# Recognizing a strand edge on a DUF1579 protein

The target, a DUF1579 domain-containing protein from Alkalilimnicola, posed a mixed chemical problem. Its site, built of strands and adjoining loops, set hydrophobic side chains among glutamates and histidines. A binder had to cover the nonpolar surface while accommodating polar groups that are costly to bury unpaired.

Target sequence: MTEKSNKPGDMPEWLLGAWRLQRAEPGVQILPGTGMEFRRDGKLCYRIPMEEEVHIFELEYEIEGDWLRTQHDPADHAQAVRFCLAEDGSLELDFNGTRAWFRREGLH

Starting minibinder, 84 residues: PRRVYRYSGLLRSLSEEVKRRVREIVREILEEAREEGLTLEETIRRLKPRLRSAGEGSDDVVEYAIKLLFILFFDPGFFVRFSQ

The predicted pose of the binder on its target:
Amino acid sequence: MTEKSNKPGDMPEWLLGAWRLQRAEPGVQILPGTGMEFRRDGKLCYRIPMEEEVHIFELEYEIEGDWLRTQHDPADHAQAVRFCLAEDGSLELDFNGTRAWFRREGLH
Amino acid sequence: PRRVYRYSGLLRSLSEEVKRRVREIVREILEEAREEGLTLEETIRRLKPRLRSAGEGSDDVVEYAIKLLFILFFDPGFFVRFSQ
């Protein structure tokens, strides 16, 4: 099977939906319970649960080959991280050599 | 049940000067959080008094600052203490 090309906006279907932080290597500061939801409309929603409240942020995202790009207007901030689907079905994000894994948030 | 807060990209009402100052303050607080091992809740708790001391304590600015802090703290592409 030919690997997915790096066409702009070409979204792998497996990425869509909700993911929850499973584990991260030292140096990645992501709170336990953090979720990400990739939507078909190009929005990425972070869900950050805290003791008495949940904060949800919408960012715009694009997929370019193995790269996930996110952008948020206030900082004119654009980021790109490498991503892939691991063999156990988790989403792996690679922050320049330091990684985090998210498990698909399933029913049941 | 927890309260849910949603943050849109609704930041166009603030001047660029205010955004720049708030960005500086947020970066300072993130540096403190990294150095001292602060939790996110402790980090947020420092933000509002710091903004007020700098004359930027209005509700709109505080909301913008909280959005920016969360984005910089939790964006999977943003890596406050990467490294290395």

The starting binder paired its first strand with the target's E52–I56 edge and laid its third and fourth helices against the neighboring surface. Each variant was made from the incumbent, the best design so far, and compared with it. All structures and binding effects are model predictions, and experiments might show otherwise.

## Y to D at position 7, L to I at 11, I to K at 71, F to D at 79

With the incumbent as baseline, these edits lowered predicted affinity. No reliable pose emerged. Binder Y7 had hydrogen-bonded to target H55 and covered F57, while binder I71 lay against target H72. Charges may have suited these packing positions poorly.

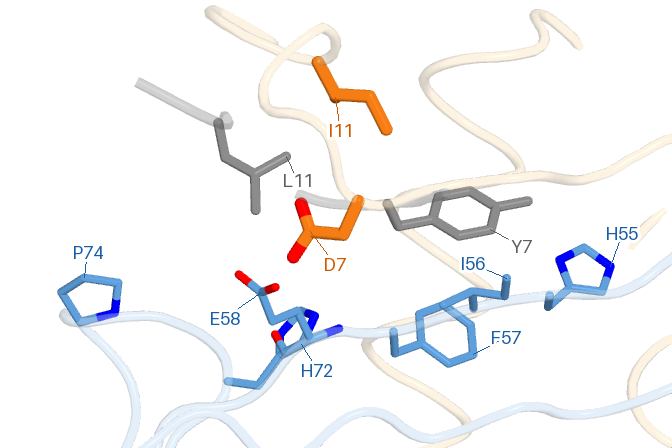
Y to D at position 7 and L to I at 11 near target H55, F57 and H72, with old side chains gray, new ones orange and target residues blue. Only one of the repeated predictions is pictured each time, with dashes for its possible hydrogen bonds; the text follows the consensus of the predictions, so the two can differ.

## R to F at position 6, I to L at 44, Y to F at 64, S to T at 83

This variant showed essentially unchanged predicted binding and was not kept. Binder F6 still touched target I56 and added E58, and binder L44 still met target M50. Binder F64 lost the tyrosine's hydrogen bond to the target's P74 backbone, suggesting that the bond was dispensable or its loss offset.

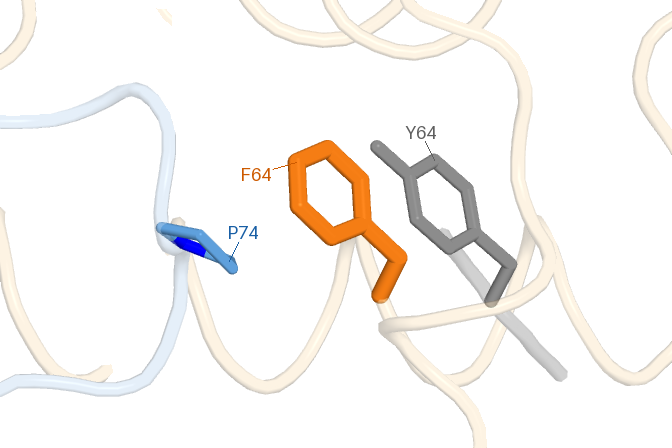
Y to F at position 64 beside target P74.

## Y to F at position 7, E to Y at 41, I to R at 44, P to R at 76

These edits weakened modelled binding, leaving no dependable pose. Binder position 7 lost its hydroxyl, and arginines replaced nonpolar residues that had touched target M50 and F95. Either change could have been costly.

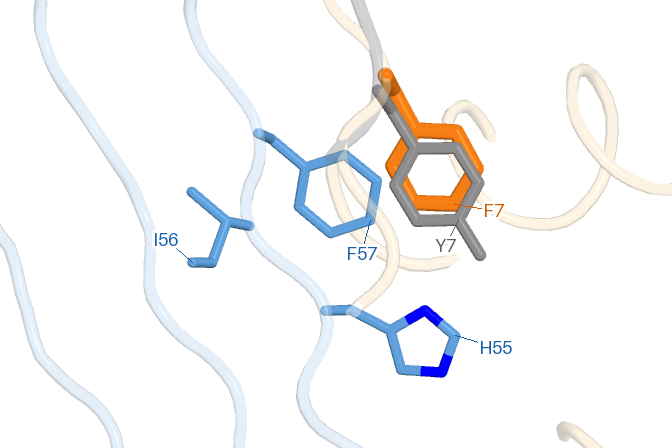
Y to F at position 7 with target H55, I56 and F57.

## R to E at position 3, V to K at 80

Predicted affinity stayed near baseline, and the incumbent remained. Although the pose shifted, binder E3 kept the backbone hydrogen bonds to target E52 and V54. Such bonds need no particular side chain, which probably explained the tolerated charge reversal. Binder position 80 made no lasting contact either way.

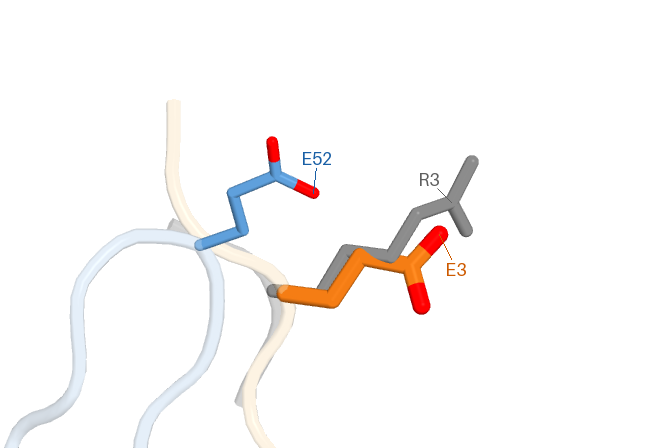
R to E at position 3 beside target E52.

## L to E at position 40, Y to L at 64, F to L at 73, F to L at 82

This variant showed reduced predicted binding, and its placement was uncertain. Binder L40 had nestled against target L31 and M50, nonpolar neighbors that offer a carboxylate nothing in exchange for its water. That mismatch was a plausible cause, though not an isolated one.

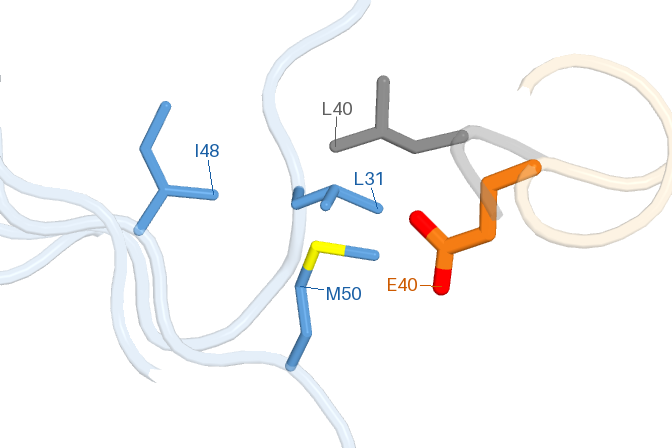
L to E at position 40, overlaid on the earlier pose, near target L31, I48 and M50.

## F to L at position 70, F to V at 74

This pair strengthened modelled binding and was carried into a new incumbent. On the binder's fourth helix, L70 kept target I48, H55 and F57, while V74 traded target L31 for Y46. Binder K67 and D75 gained hydrogen bonds to target H72 and Y46, respectively. Smaller side chains may have let the helix seat better.

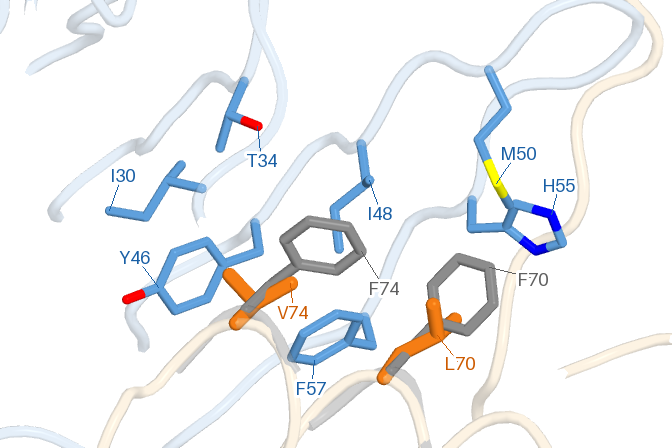
F to L at position 70 and F to V at 74 among target Y46, I48, H55 and F57.

## R to Y at position 2, E to F at 41

Relative to the incumbent, these edits sharply lowered predicted affinity. No pose could be trusted. Binder R2 had hydrogen-bonded to the target's M50 backbone and lain along E52–V54, an acidic stretch suited to arginine. Binder E41 had also touched target M50, so both edits disturbed one region.

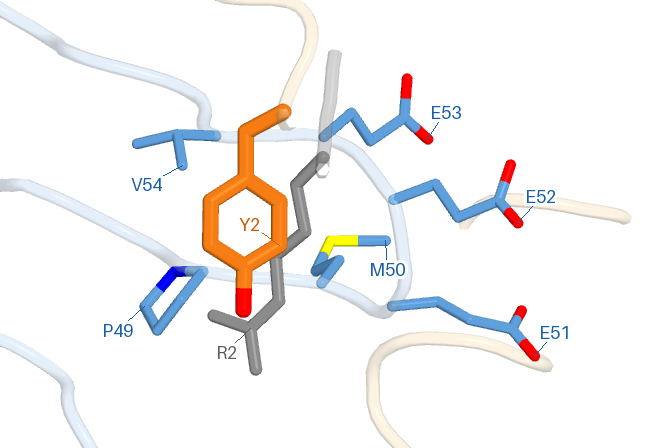
R to Y at position 2 along target P49 through V54.

## V to I at position 4, I to Q at 71, F to M at 73, S to L at 83

This variant showed reduced modelled binding. In a shifted pose, binder I4 still met target I56, but binder Q71 retained only target H72, losing F57, L59 and H77. Binder M73 merely grazed target Q29. A polar amide probably suited the largely hydrophobic patch at position 71 poorly.

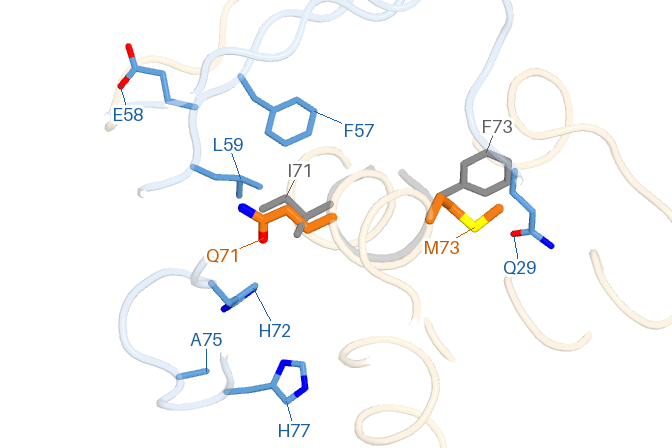
I to Q at position 71 and F to M at 73 near target Q29, F57, L59 and H72.

## P to N at position 1, Y to V at 5, I to V at 71, P to G at 76

These edits greatly strengthened predicted binding, and all entered the incumbent. Binder V5 preserved the strand pairing, V71 still touched target F57, H72 and H77, and G76 gave up packing against target F95. Binder R3 gained a salt bridge to target E53. Three smaller side chains may have eased the fit, but the contacts did not clearly explain so large a gain.

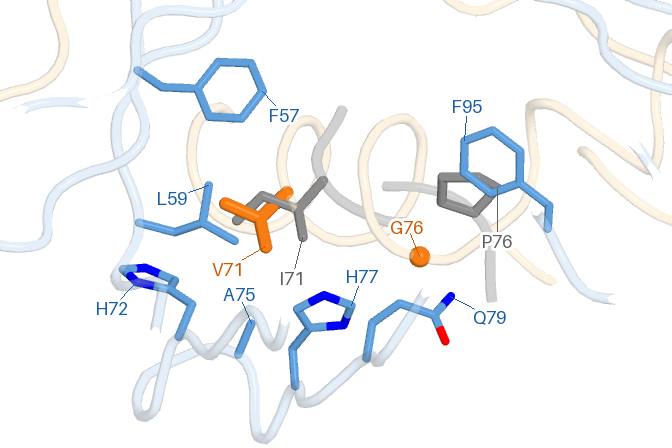
I to V at position 71 and P to G at 76 near target F57, H72, H77 and F95.

## Y to H at position 7, K to T at 67, V to Y at 71, Q to H at 84

Predicted affinity fell far below the incumbent's. Binder H7 kept the hydrogen bond to target H55 but no longer covered F57, and binder T67 lost the lysine's contacts with target F57, E58 and H72. Binder Y71 added packing and hydrogen bonds, which evidently did not rescue the combination.

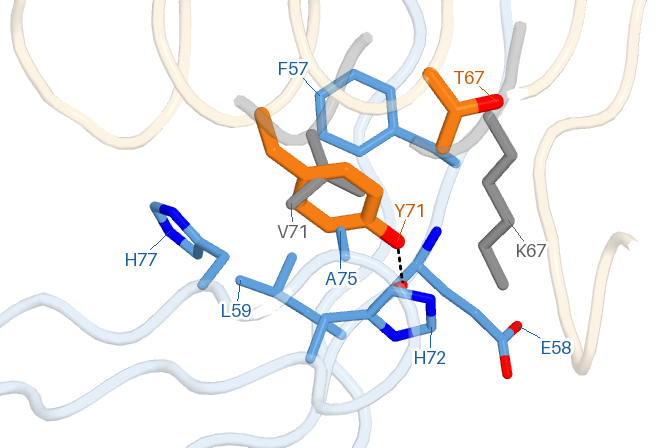
V to Y at position 71 and K to T at 67 around target F57, E58 and H72.

## S to D at position 8, D to M at 75, F to Q at 79, S to N at 83

This variant showed improved predicted binding and became the incumbent. Binder M75 exchanged the aspartate's side-chain hydrogen bonds for packing across target L59, T70, Q71, H77 and Q79, perhaps sparing the cost of burying a charge. Binder Q79 moved from target F95 to G27 and V28, and the backbones of binder L38 and L40 bonded to target Q29. The gain came despite binder D8 lying near the like-charged target E58.

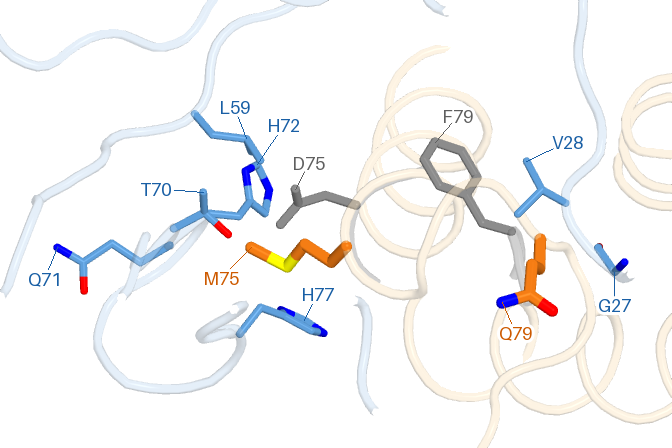
D to M at position 75 and F to Q at 79 with target G27, V28, L59 and T70.

## R to L at position 2, R to I at 6

This pair greatly weakened modelled binding. The pose moved, binder L2 lost target E51 and the hydrogen bond to M50, and binder I6 only brushed target I56. Removing two positive charges beside an acidic edge probably contributed.

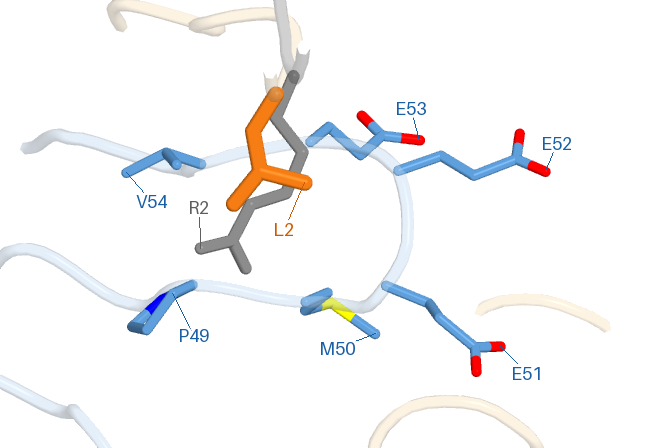
R to L at position 2 beside target M50 through V54.

## L to E at position 38, M to Y at 75, F to H at 78, R to M at 81

Against the incumbent, these edits lowered predicted affinity steeply. Binder F78 had paired its backbone with target Q29 and set its ring among T34, Y46, F95 and F102. In the shifted pose, binder H78 and E38 held no stable contacts. Binder Y75 reached target Y46 and F95, possibly intruding on the space F78 had used.

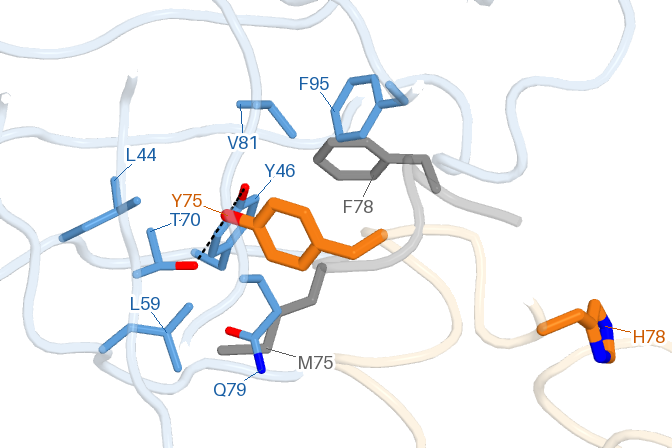
M to Y at position 75 and F to H at 78 near target Y46, T70 and F95.

## R to K at position 2, V to F at 5, E to W at 41, G to W at 76

This variant showed greatly reduced predicted binding, with no credible pose. Lysine kept the charge at binder position 2 but lacked arginine's broad hydrogen-bonding group. Three bulky rings arrived alongside it, so crowding was an equally reasonable explanation.

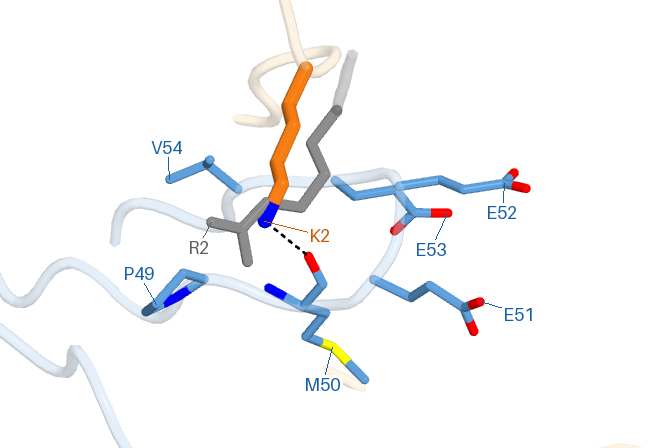
R to K at position 2 along target P49 through V54.

## M to Y at position 75, F to M at 78

These edits severely weakened modelled binding. Binder Y75 again reached target Y46 and F95, while M78 failed to occupy the phenylalanine's aromatic niche. The backbone bonds from binder L38 and L40 to target Q29 also vanished. Hydrophobicity alone seemed insufficient here.

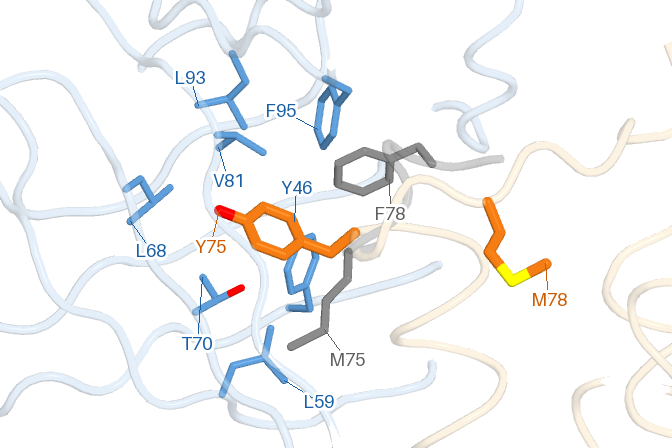
M to Y at position 75 and F to M at 78 with target Y46, L59 and F95.

## L to V at position 68, F to V at 73

Predicted affinity dropped far below baseline. Binder V68 picked up target A75, but binder V73 scarcely reached target Q29, which also lost its bonds to binder L38 and L40. Valine's poor helix propensity may have added to the cost, since both edits lay in the fourth helix.

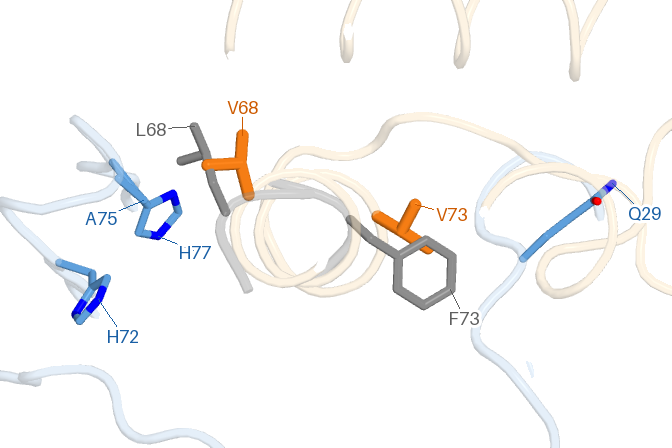
L to V at position 68 and F to V at 73 near target Q29, H72 and A75.

## Y to D at position 7, K to L at 67, F to L at 78, R to L at 81

This variant showed much weaker predicted binding. Binder D7 kept its strand pairing but abandoned target H55 for H72, while binder L67 moved from target H72 to F57. Binder L78 only skimmed target V28 and Q29, so the aromatic niche again lost its occupant, this time with M75 intact.

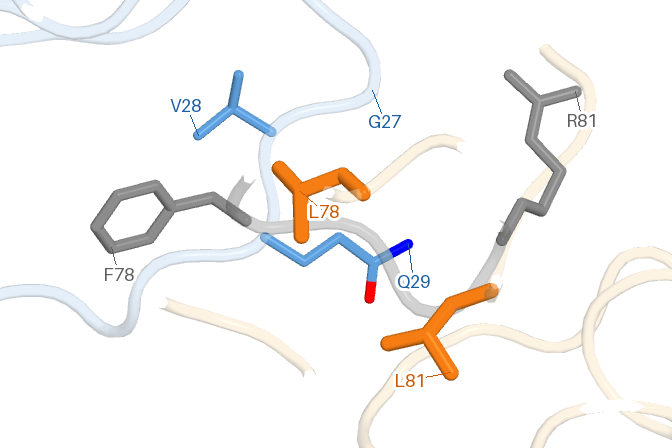
F to L at position 78 and R to L at 81 near target G27, V28 and Q29, with the old binder overlaid on the new pose.

## R to Y at position 2, E to Y at 41, V to Y at 71, V to M at 74

These edits greatly weakened modelled binding. Binder Y2 lost the hydrogen bond to target M50, and Y41 lost its packing there. The larger binder Y71 and M74 touched more of the target, but the pose shifted and binder Y7 left target H55. Bulk in the helix may have displaced the strand.

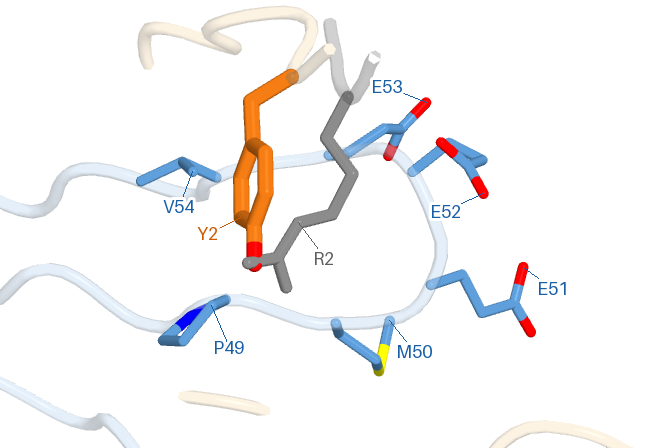
R to Y at position 2 beside target M50, E53 and V54.

## The final design

The best design was the incumbent established by the edits at positions 8, 75, 79 and 83. Its predicted binding far exceeded that of the start, and its interface was modelled with confidence.

Final sequence: NRRVVRYDGLLRSLSEEVKRRVREIVREILEEAREEGLTLEETIRRLKPRLRSAGEGSDDVVEYAIKLLLVLFVMGGFQVRFNQ

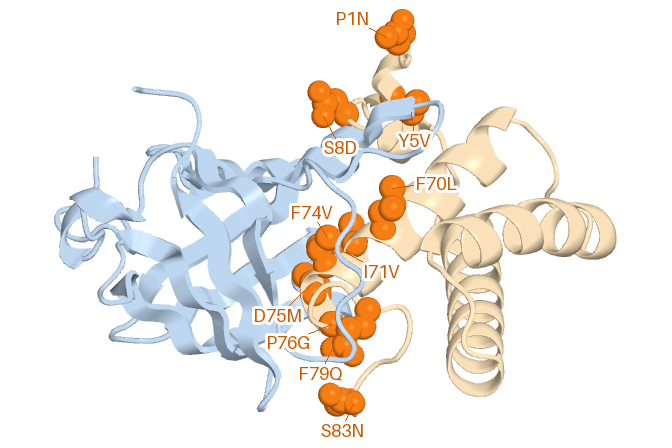
The final complex, with the target pale blue, the binder pale orange and side chains differing from the start as orange spheres.

## What the target wants

The predictions favored backbone pairing of binder positions 3, 5 and 7 with the target's E52–I56 edge. Arginine at binder position 2 suited the acidic turn, and tyrosine at 7 both bonded to target H55 and covered F57. Binder positions 40 and 44 appeared to need nonpolar side chains against target M50.

On the binder's fourth helix, the favored face was compact and aliphatic, with L70, V71 and V74 over target F57 and its neighbors, and flexible M75 against target L59 and T70. Binder F73 rested on target Q29, and F78 filled the niche around target Y46, F95 and F102.

The predictions disfavored replacing binder R2, Y7, F73 or F78, placing charges at 40, 44 or 71, and introducing rings at 41, 71 or 75. Because edits always came in groups, these preferences remained inferences from combinations.